Fitting a nanobody to a cold shock domain

An arginine sits on a loop of a cold shock domain-containing protein from a Chloroflexota bacterium, beside strands that display a patch of phenylalanines. This surface is the target for a 118-residue nanobody. Nothing here is measured: both the structures and the outcomes are computed predictions.

The target sequence: MLLVSPRSATMLRVVNLPSRTDRATCRSLFGKRLEVPVTTGTIKKVVADRGFGFIAAEDAKEYFFHRGGLDSSLDFDRLTGGERVEFEIEASAKGPRANRVRSA

The starting nanobody: QVQLVETGGGLVQPGGSLKLSCAASGSISSFDAMGWYRQAPGKQRELVATMIPGYEPRSEDSVKGRFTISRDNAKNTVYLQMNSLKPEDTAVYYCNAFDLLNPGQEYWGQGTQVTVSS

The predicted pose of the binder on its target:
């Protein structure tokens, strides 16, 4: 299945039949966007002077995040620990990291 | 077990240069986020420079343009190049590391003295 756009419509040729669904839209049967895992957690530690921190996730693991991985809904300079967040788990050579971290 | 050992400190005249080294024992992956701090007499320890894999190295404003952090992965060593030294740079310099494979695990070296004096 393919990496594709979301919303729904298809297709190259209209006359053909049905469409494939995407997105979300490439997520139905073709799945997904290979599906970056999403989870929730709580900001555990903020190393403010260095611009990064760690999240204690509901899967019982801790994940590194960088200020550059925060969604615009969060302000790194206002984080103190204890904030509930959602984030995507991003694989890396050094193990999984949190990205697209946002307020939950 | 990870240990950090700083070397390269000493006495230098104003305007001079020094290059500090921080050699790490253990796996190189244990040093994914490296930093240098300093503590002058009577003052709190302050960040000087930081290096996080995947991001540009950064020096703090107080030393920007004069100090540069760098890394030699083959030697498992992090450096702090210090140029245009001033008396106010006199401090004990500490190497710091965060192990990103074990988030929250932090390591400190014992420090090396840098004295800038005529």
């Amino acid at each position: 299945m393919l990496l594709v756009s979301p919303r729904s419509a298809t297709m190259l040729r209209v006359v053909n039949l049905p469409s494939r669904t995407d997105r979300a839209t490439c997520r139905s049967l073709f799945g997904k966007r290979l599906e970056v895992p999403v989870t929730t957690g709580t900001i555990k530690k903020v190393v403010a002077d260095r611009g990064f921190g760690f999240i204690a996730a509901e899967d019982a693991k801790e994940y590194f995040f960088h200020r550059g991985g925060l969604d615009s809904s969060l302000d790194f300079d206002r984080l103190t620990g204890g904030e509930r967040v959602e984030f995507e788990i991003e694989a890396s050579a050094k193990g999984p990291r949190a990205n697209r971290v946002r307020s939950a | 077990q990870v240990q950090l050992v700083e070397t390269g400190g000493g006495l230098v005249q104003p305007g001079g240069s020094l290059k500090l080294s921080c050699a790490a024992s253990g796996s190189i992956s244990s040093f994914d986020a490296m930093g240098w701090y300093r503590q002058a007499p009577g003052k709190q320890r302050e960040l000087v420079a930081t290096m996080i894999p995947g991001y540009e190295p950064r020096s703090e404003d107080s030393v920007k343009g004069r100090f540069t952090i760098s890394r030699d992965n083959a030697k498992n060593t992090v450096y702090l190049q210090m140029n245009s030294l001033k008396p106010e740079d006199t401090a004990v310099y500490y190497c710091n590391a965060f192990d990103l494979l074990n988030p929250g695990q932090e390591y400190w070296g014992q420090g090396t003295q840098v004295t800038v004096s005529s």

Numbering runs sequentially along each chain rather than by an antibody scheme. Initially, the target's Arg50 hydrogen-bonds to the binder's Thr50, Asn96 and Met34 backbone, while the binder's three loops, CDR1 to CDR3, cover target Phe52, Phe54 and Phe64. Each variant is built on and compared with the best design so far, called the reference.

The binder's Leu101, in CDR3, rests against target Lys94. With glycine in its place, would you expect a stronger or weaker binder? Stronger, in the prediction, and this becomes the reference. Gly101 only grazes target Phe54 and Lys94, while neighbouring Leu100 shifts from target Phe54 to Phe52. Glycine's flexibility may let the loop settle better.

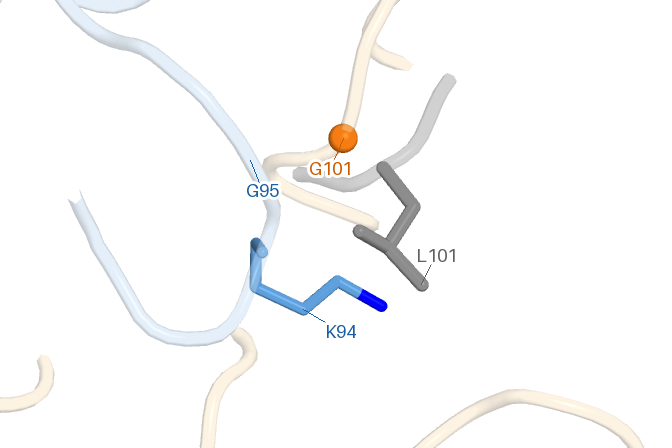
Glycine in place of Leu101 near target Lys94 and Gly95, with the old side chain gray, the new residue orange and the target's residues blue. Here and below, any dashes link polar atoms that lie close in one sampled model; the description keeps to bonds found in a majority of the models.

With valine in place of that lightly touching Gly101, how does predicted binding compare with the reference? It is worse. Val101 just brushes target Lys94, and binder Asp99 loses its salt bridge to that lysine. A branched side chain may restrict the loop.

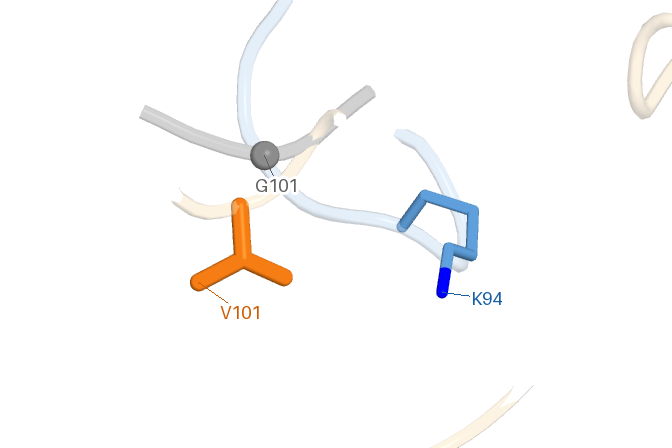
Valine in place of Gly101, near target Lys94.

In CDR3, Asn102 skims target Glu62, and Gly104 skims Glu62 and Phe54. Are aspartate in place of Asn102 and arginine in place of Gly104 likely to hurt? Yes, predicted binding is far worse. Arg104 lies against both target residues and hydrogen-bonds to the Glu62 backbone, but Asp102 finds no lasting partner and the Asp99 salt bridge disappears. Aspartate may be repelled by Glu62, though either mutation could be responsible.

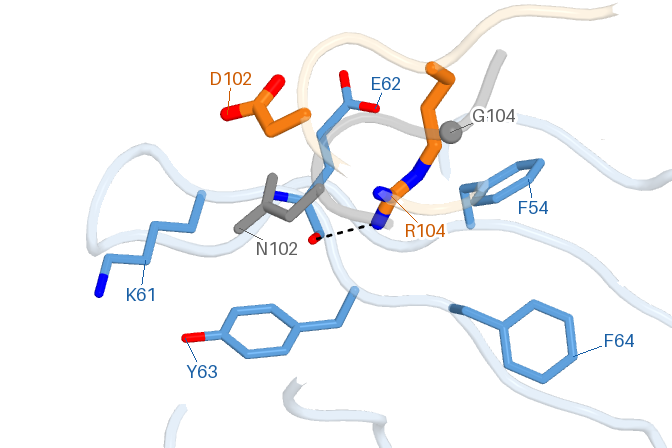
Aspartate in place of Asn102 and arginine in place of Gly104, near target Phe54, Glu62 and Phe64.

Tyr55, in CDR2, leans on target His66. Does threonine in its place, with alanine in place of the lightly touching Gly101, make the binder stick better? No, modelled binding is worse. Thr55 still meets His66 and Ala101 grazes target Lys94, but binder Phe31 and Asp99 lose their hold on that lysine. The two mutations' effects cannot be separated.

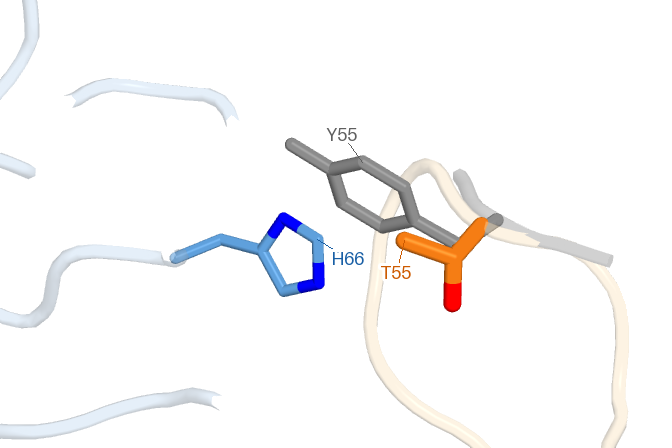
Threonine in place of Tyr55, near target His66.

Is a version with only glycine in place of Tyr55, the partner of target His66, a better binder? No, it is predicted to be far poorer. Gly55 makes no consistent contact, and binder Phe31 and Asp99 again let go of target Lys94. The tyrosine ring probably helps seat this edge of the interface.

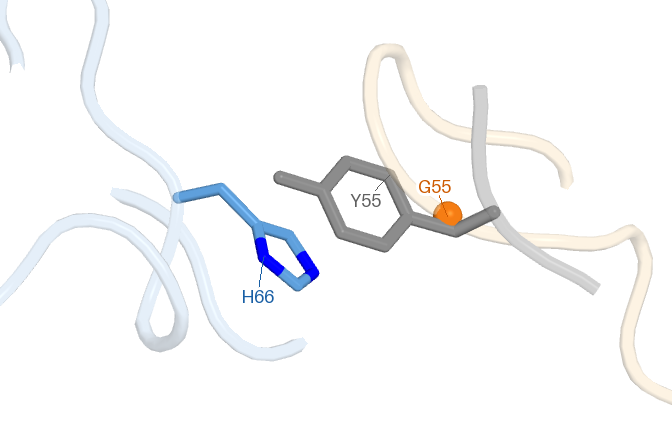
Glycine in place of Tyr55, near target His66.

Leu100, in CDR3, lies against target Phe52 and Phe64. Is the variant with alanine in its place stronger or weaker? It is predicted to be stronger and becomes the reference. Ala100 merely brushes target Lys94, while binder Asp32 now reaches target Phe64. Less bulk may allow a better fit against the aromatic patch.

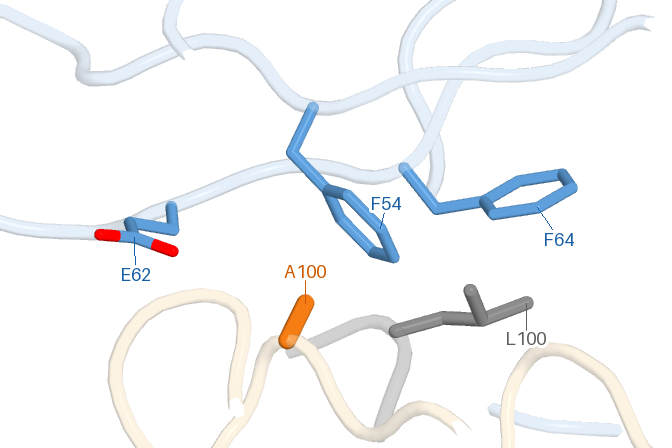
Alanine in place of Leu100 near target Phe54, Glu62 and Phe64, with the old binder laid onto the new pose.

Gly35, in CDR1, is just within reach of target Arg50. With threonine in its place, would you call the result stronger or weaker? Far weaker, by prediction. No reliable bound arrangement emerges, so contacts cannot explain the loss, but a side chain here might crowd the arginine.

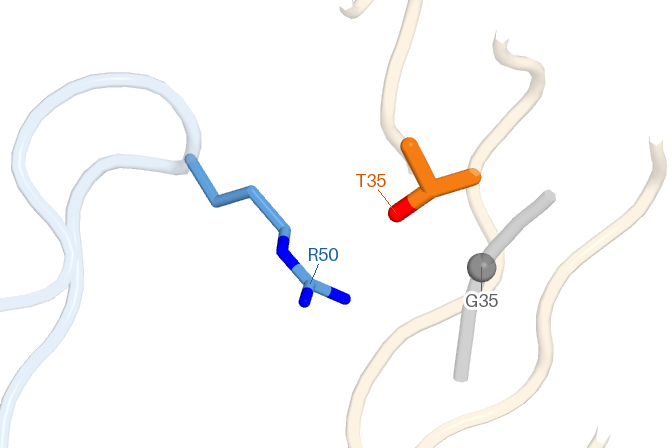
Threonine in place of Gly35, near target Arg50.

Asp32, also in CDR1, touches target Phe64 and forms a salt bridge with Lys94. With alanine in its place and asparagine in place of Gly35, how does the binder compare? Computed binding is far worse, and the binder's placement is again uncertain. Lost charge pairing, crowding of target Arg50, or both could be responsible.

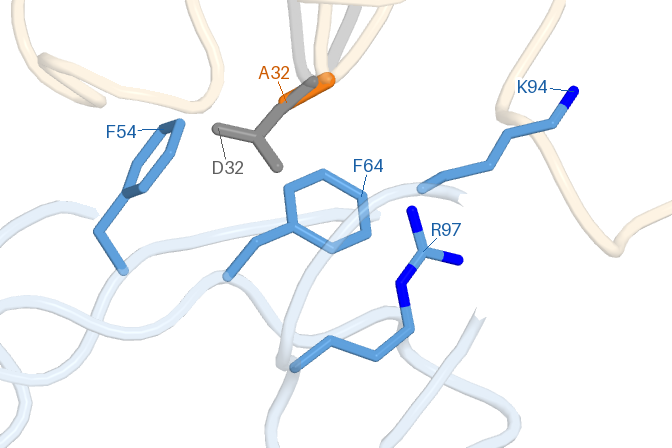
Alanine in place of Asp32, near target Phe54, Phe64, Lys94 and Arg97.

In the current reference, binder Asp99 has no persistent target contact. Is alanine in its place likely to hurt? No, predicted binding stays about the same, and the reference stands. Ala99 grazes target Phe54, and binder Asn102 gains a hydrogen bond to the target's Ala60 backbone. The aspartate seems dispensable at this stage.

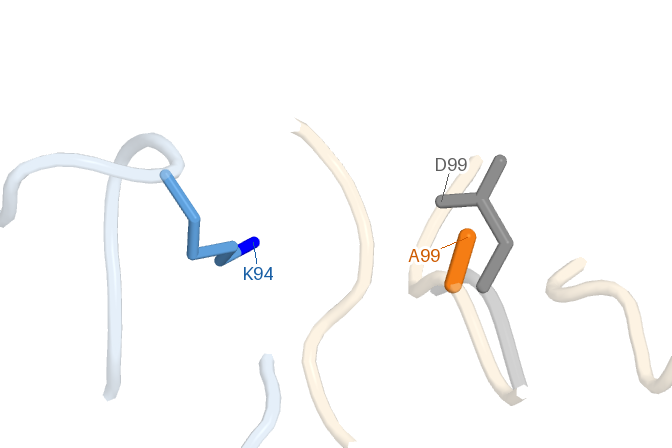
Alanine in place of Asp99, near target Lys94.

Pro53, in CDR2, makes a backbone hydrogen bond to target Arg97, while binder Gly104 still skims target Phe54 and Glu62. Do aspartate in place of Pro53 and threonine in place of Gly104 make the binder stick better? Yes, predicted binding improves, and both enter the reference. Asp53 adds a salt bridge to Arg97. Thr104 nestles against Phe54 and hydrogen-bonds to Glu62 through both backbone and side chain. Either mutation could explain the gain.

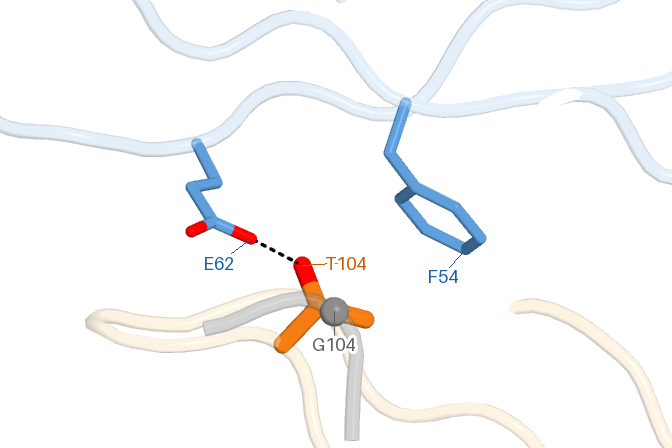
Threonine in place of Gly104, near target Phe54 and Glu62.

Binder Tyr55 still rests on target His66. Is the version with serine in its place a better binder? No, it is predicted to be poorer. Ser55 hydrogen-bonds to His66, but binder Asp32 loses target Lys94, which pairs with binder Asp53 instead. A small polar group apparently cannot stand in for the ring.

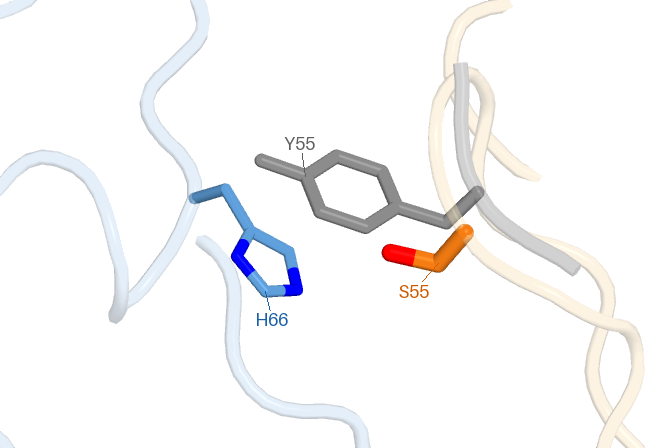
Serine in place of Tyr55, near target His66.

Phe98, in CDR3, sits among target Lys45, Val47, Phe52 and Phe54. Is the variant with tyrosine in its place stronger or weaker? Neither: it is predicted to be on par, so phenylalanine stays. Tyr98 keeps the same partners, suggesting that the ring does the work and the hydroxyl adds little.

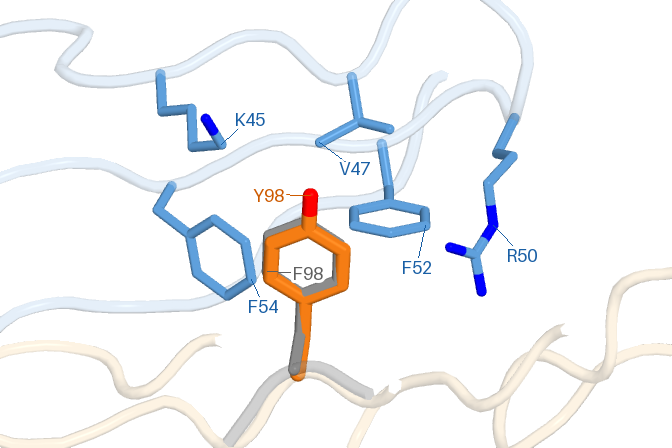
Tyrosine in place of Phe98, near target Lys45, Val47, Phe52 and Phe54.

With tryptophan in place of that same Phe98, and lysine in place of Gly35 beside target Arg50, would you expect stronger or weaker binding? Far weaker, the prediction says, with no dependable placement on the target. Lysine may crowd and repel the arginine, but tryptophan's own effect is unknown.

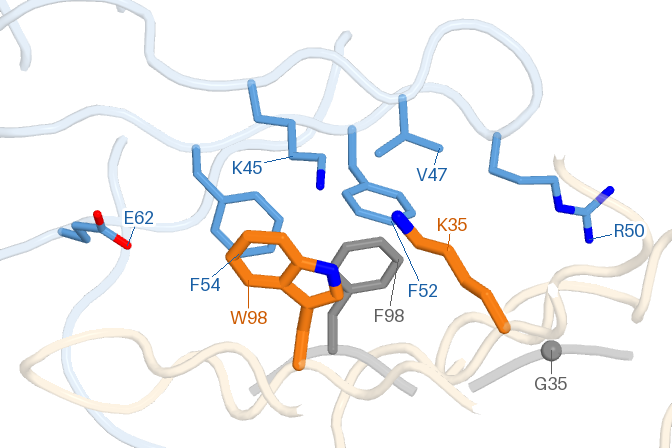
Tryptophan in place of Phe98 and lysine in place of Gly35, near target Val47, Arg50, Phe52 and Phe54.

Binder Gly101 now lightly touches target Glu62. With aspartate in its place, how does binding compare? It is predicted to be far worse. Asp101 has no stable partner, binder Asp32 loses target Lys94, and binder Phe98 loses target Lys45. Reduced loop flexibility, perhaps compounded by repulsion from Glu62, could explain this.

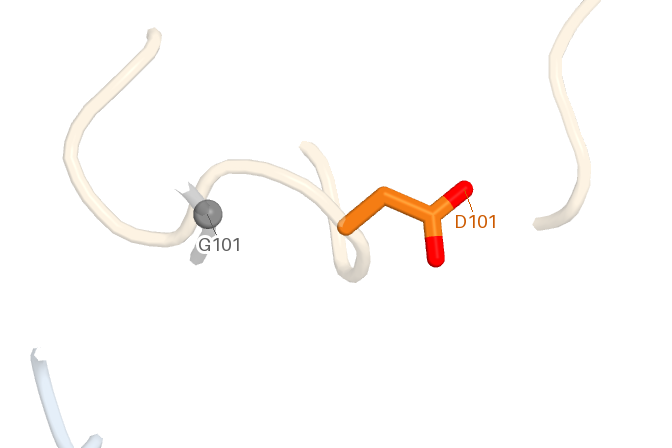
Aspartate in place of Gly101, with the old binder laid onto the new pose.

Binder Asp53 holds target Arg97 by a salt bridge and a backbone hydrogen bond. Is restoring proline in its place likely to hurt? No, modelled binding is about the same, and the reference keeps aspartate. Pro53 retains the backbone bond, although Arg97 loses its salt bridges to binder positions 53 and 32. This points to Thr104 as the main source of the earlier paired gain.

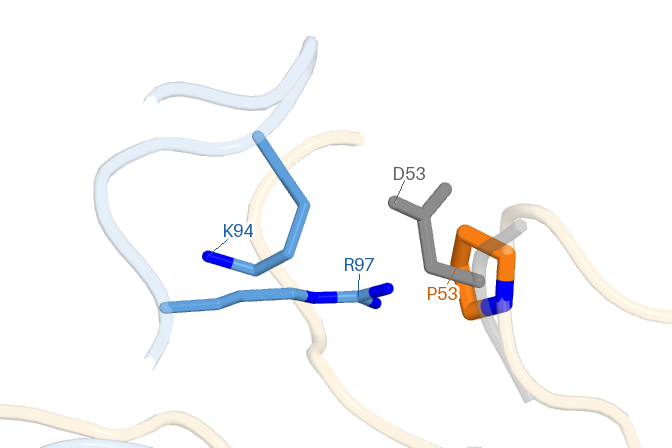
Proline in place of Asp53, near target Lys94 and Arg97.

Is the variant with threonine in place of Gly101, which brushes target Glu62, stronger or weaker than the reference? Weaker, as computed. Thr101 makes no lasting contact, and target Lys94 trades binder Asp32 for Asp53. Again, the loop seems to need glycine's freedom.

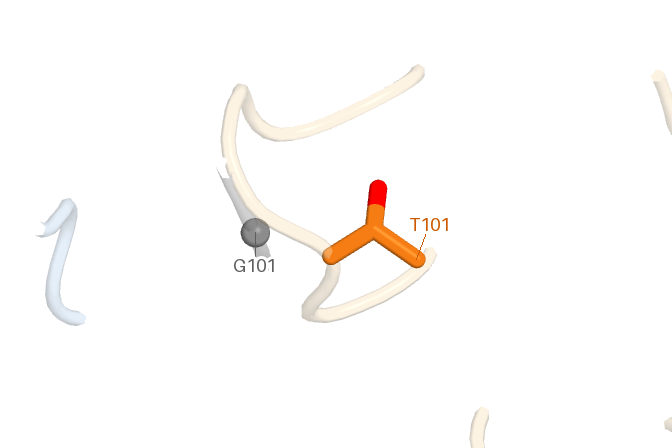
Threonine in place of Gly101.

The best design overall carries aspartate in place of Pro53, alanine in place of Leu100, glycine in place of Leu101 and threonine in place of Gly104. It is predicted to bind far better than the start, with a confidently modelled interface.

Its sequence: QVQLVETGGGLVQPGGSLKLSCAASGSISSFDAMGWYRQAPGKQRELVATMIDGYEPRSEDSVKGRFTISRDNAKNTVYLQMNSLKPEDTAVYYCNAFDAGNPTQEYWGQGTQVTVSS

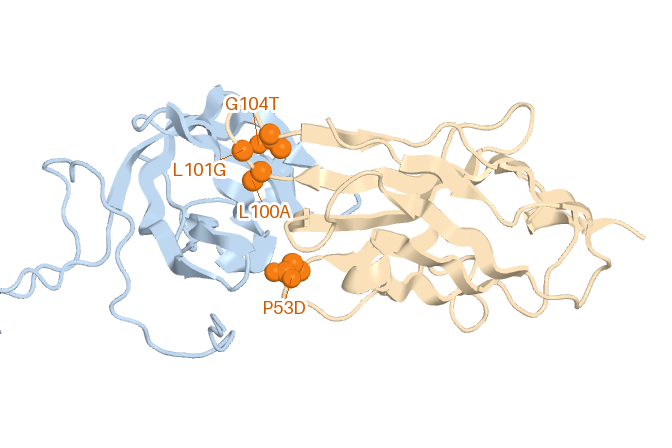
The whole final complex, with the target pale blue, the binder pale orange and the side chains that differ from the start as orange spheres.

For this target, the predictions favor a binder that surrounds the target's Arg50 with hydrogen bonds from Tyr37, Thr50, Asn96 and the Met34 backbone, leaving glycine at position 35. Every variant with a side chain there fares far worse, though only threonine is tested alone. They also favor aromatic rings on the binder: phenylalanine or tyrosine at 98 against target Phe52 and Phe54, and tyrosine rather than a small residue at 55 against target His66.

In CDR3, the predictions favor small alanine at 100, flexible glycine at 101 and threonine at 104, whose methyl and hydroxyl groups suit target Phe54 and Glu62. Binder Asp32 looks worth keeping, since several poorer variants lose its salt bridge to target Lys94, whereas the acids at binder positions 53 and 99 appear optional. The main thing to avoid is added bulk at binder positions 35, 100 and 101, even where a larger side chain seems to promise more contact.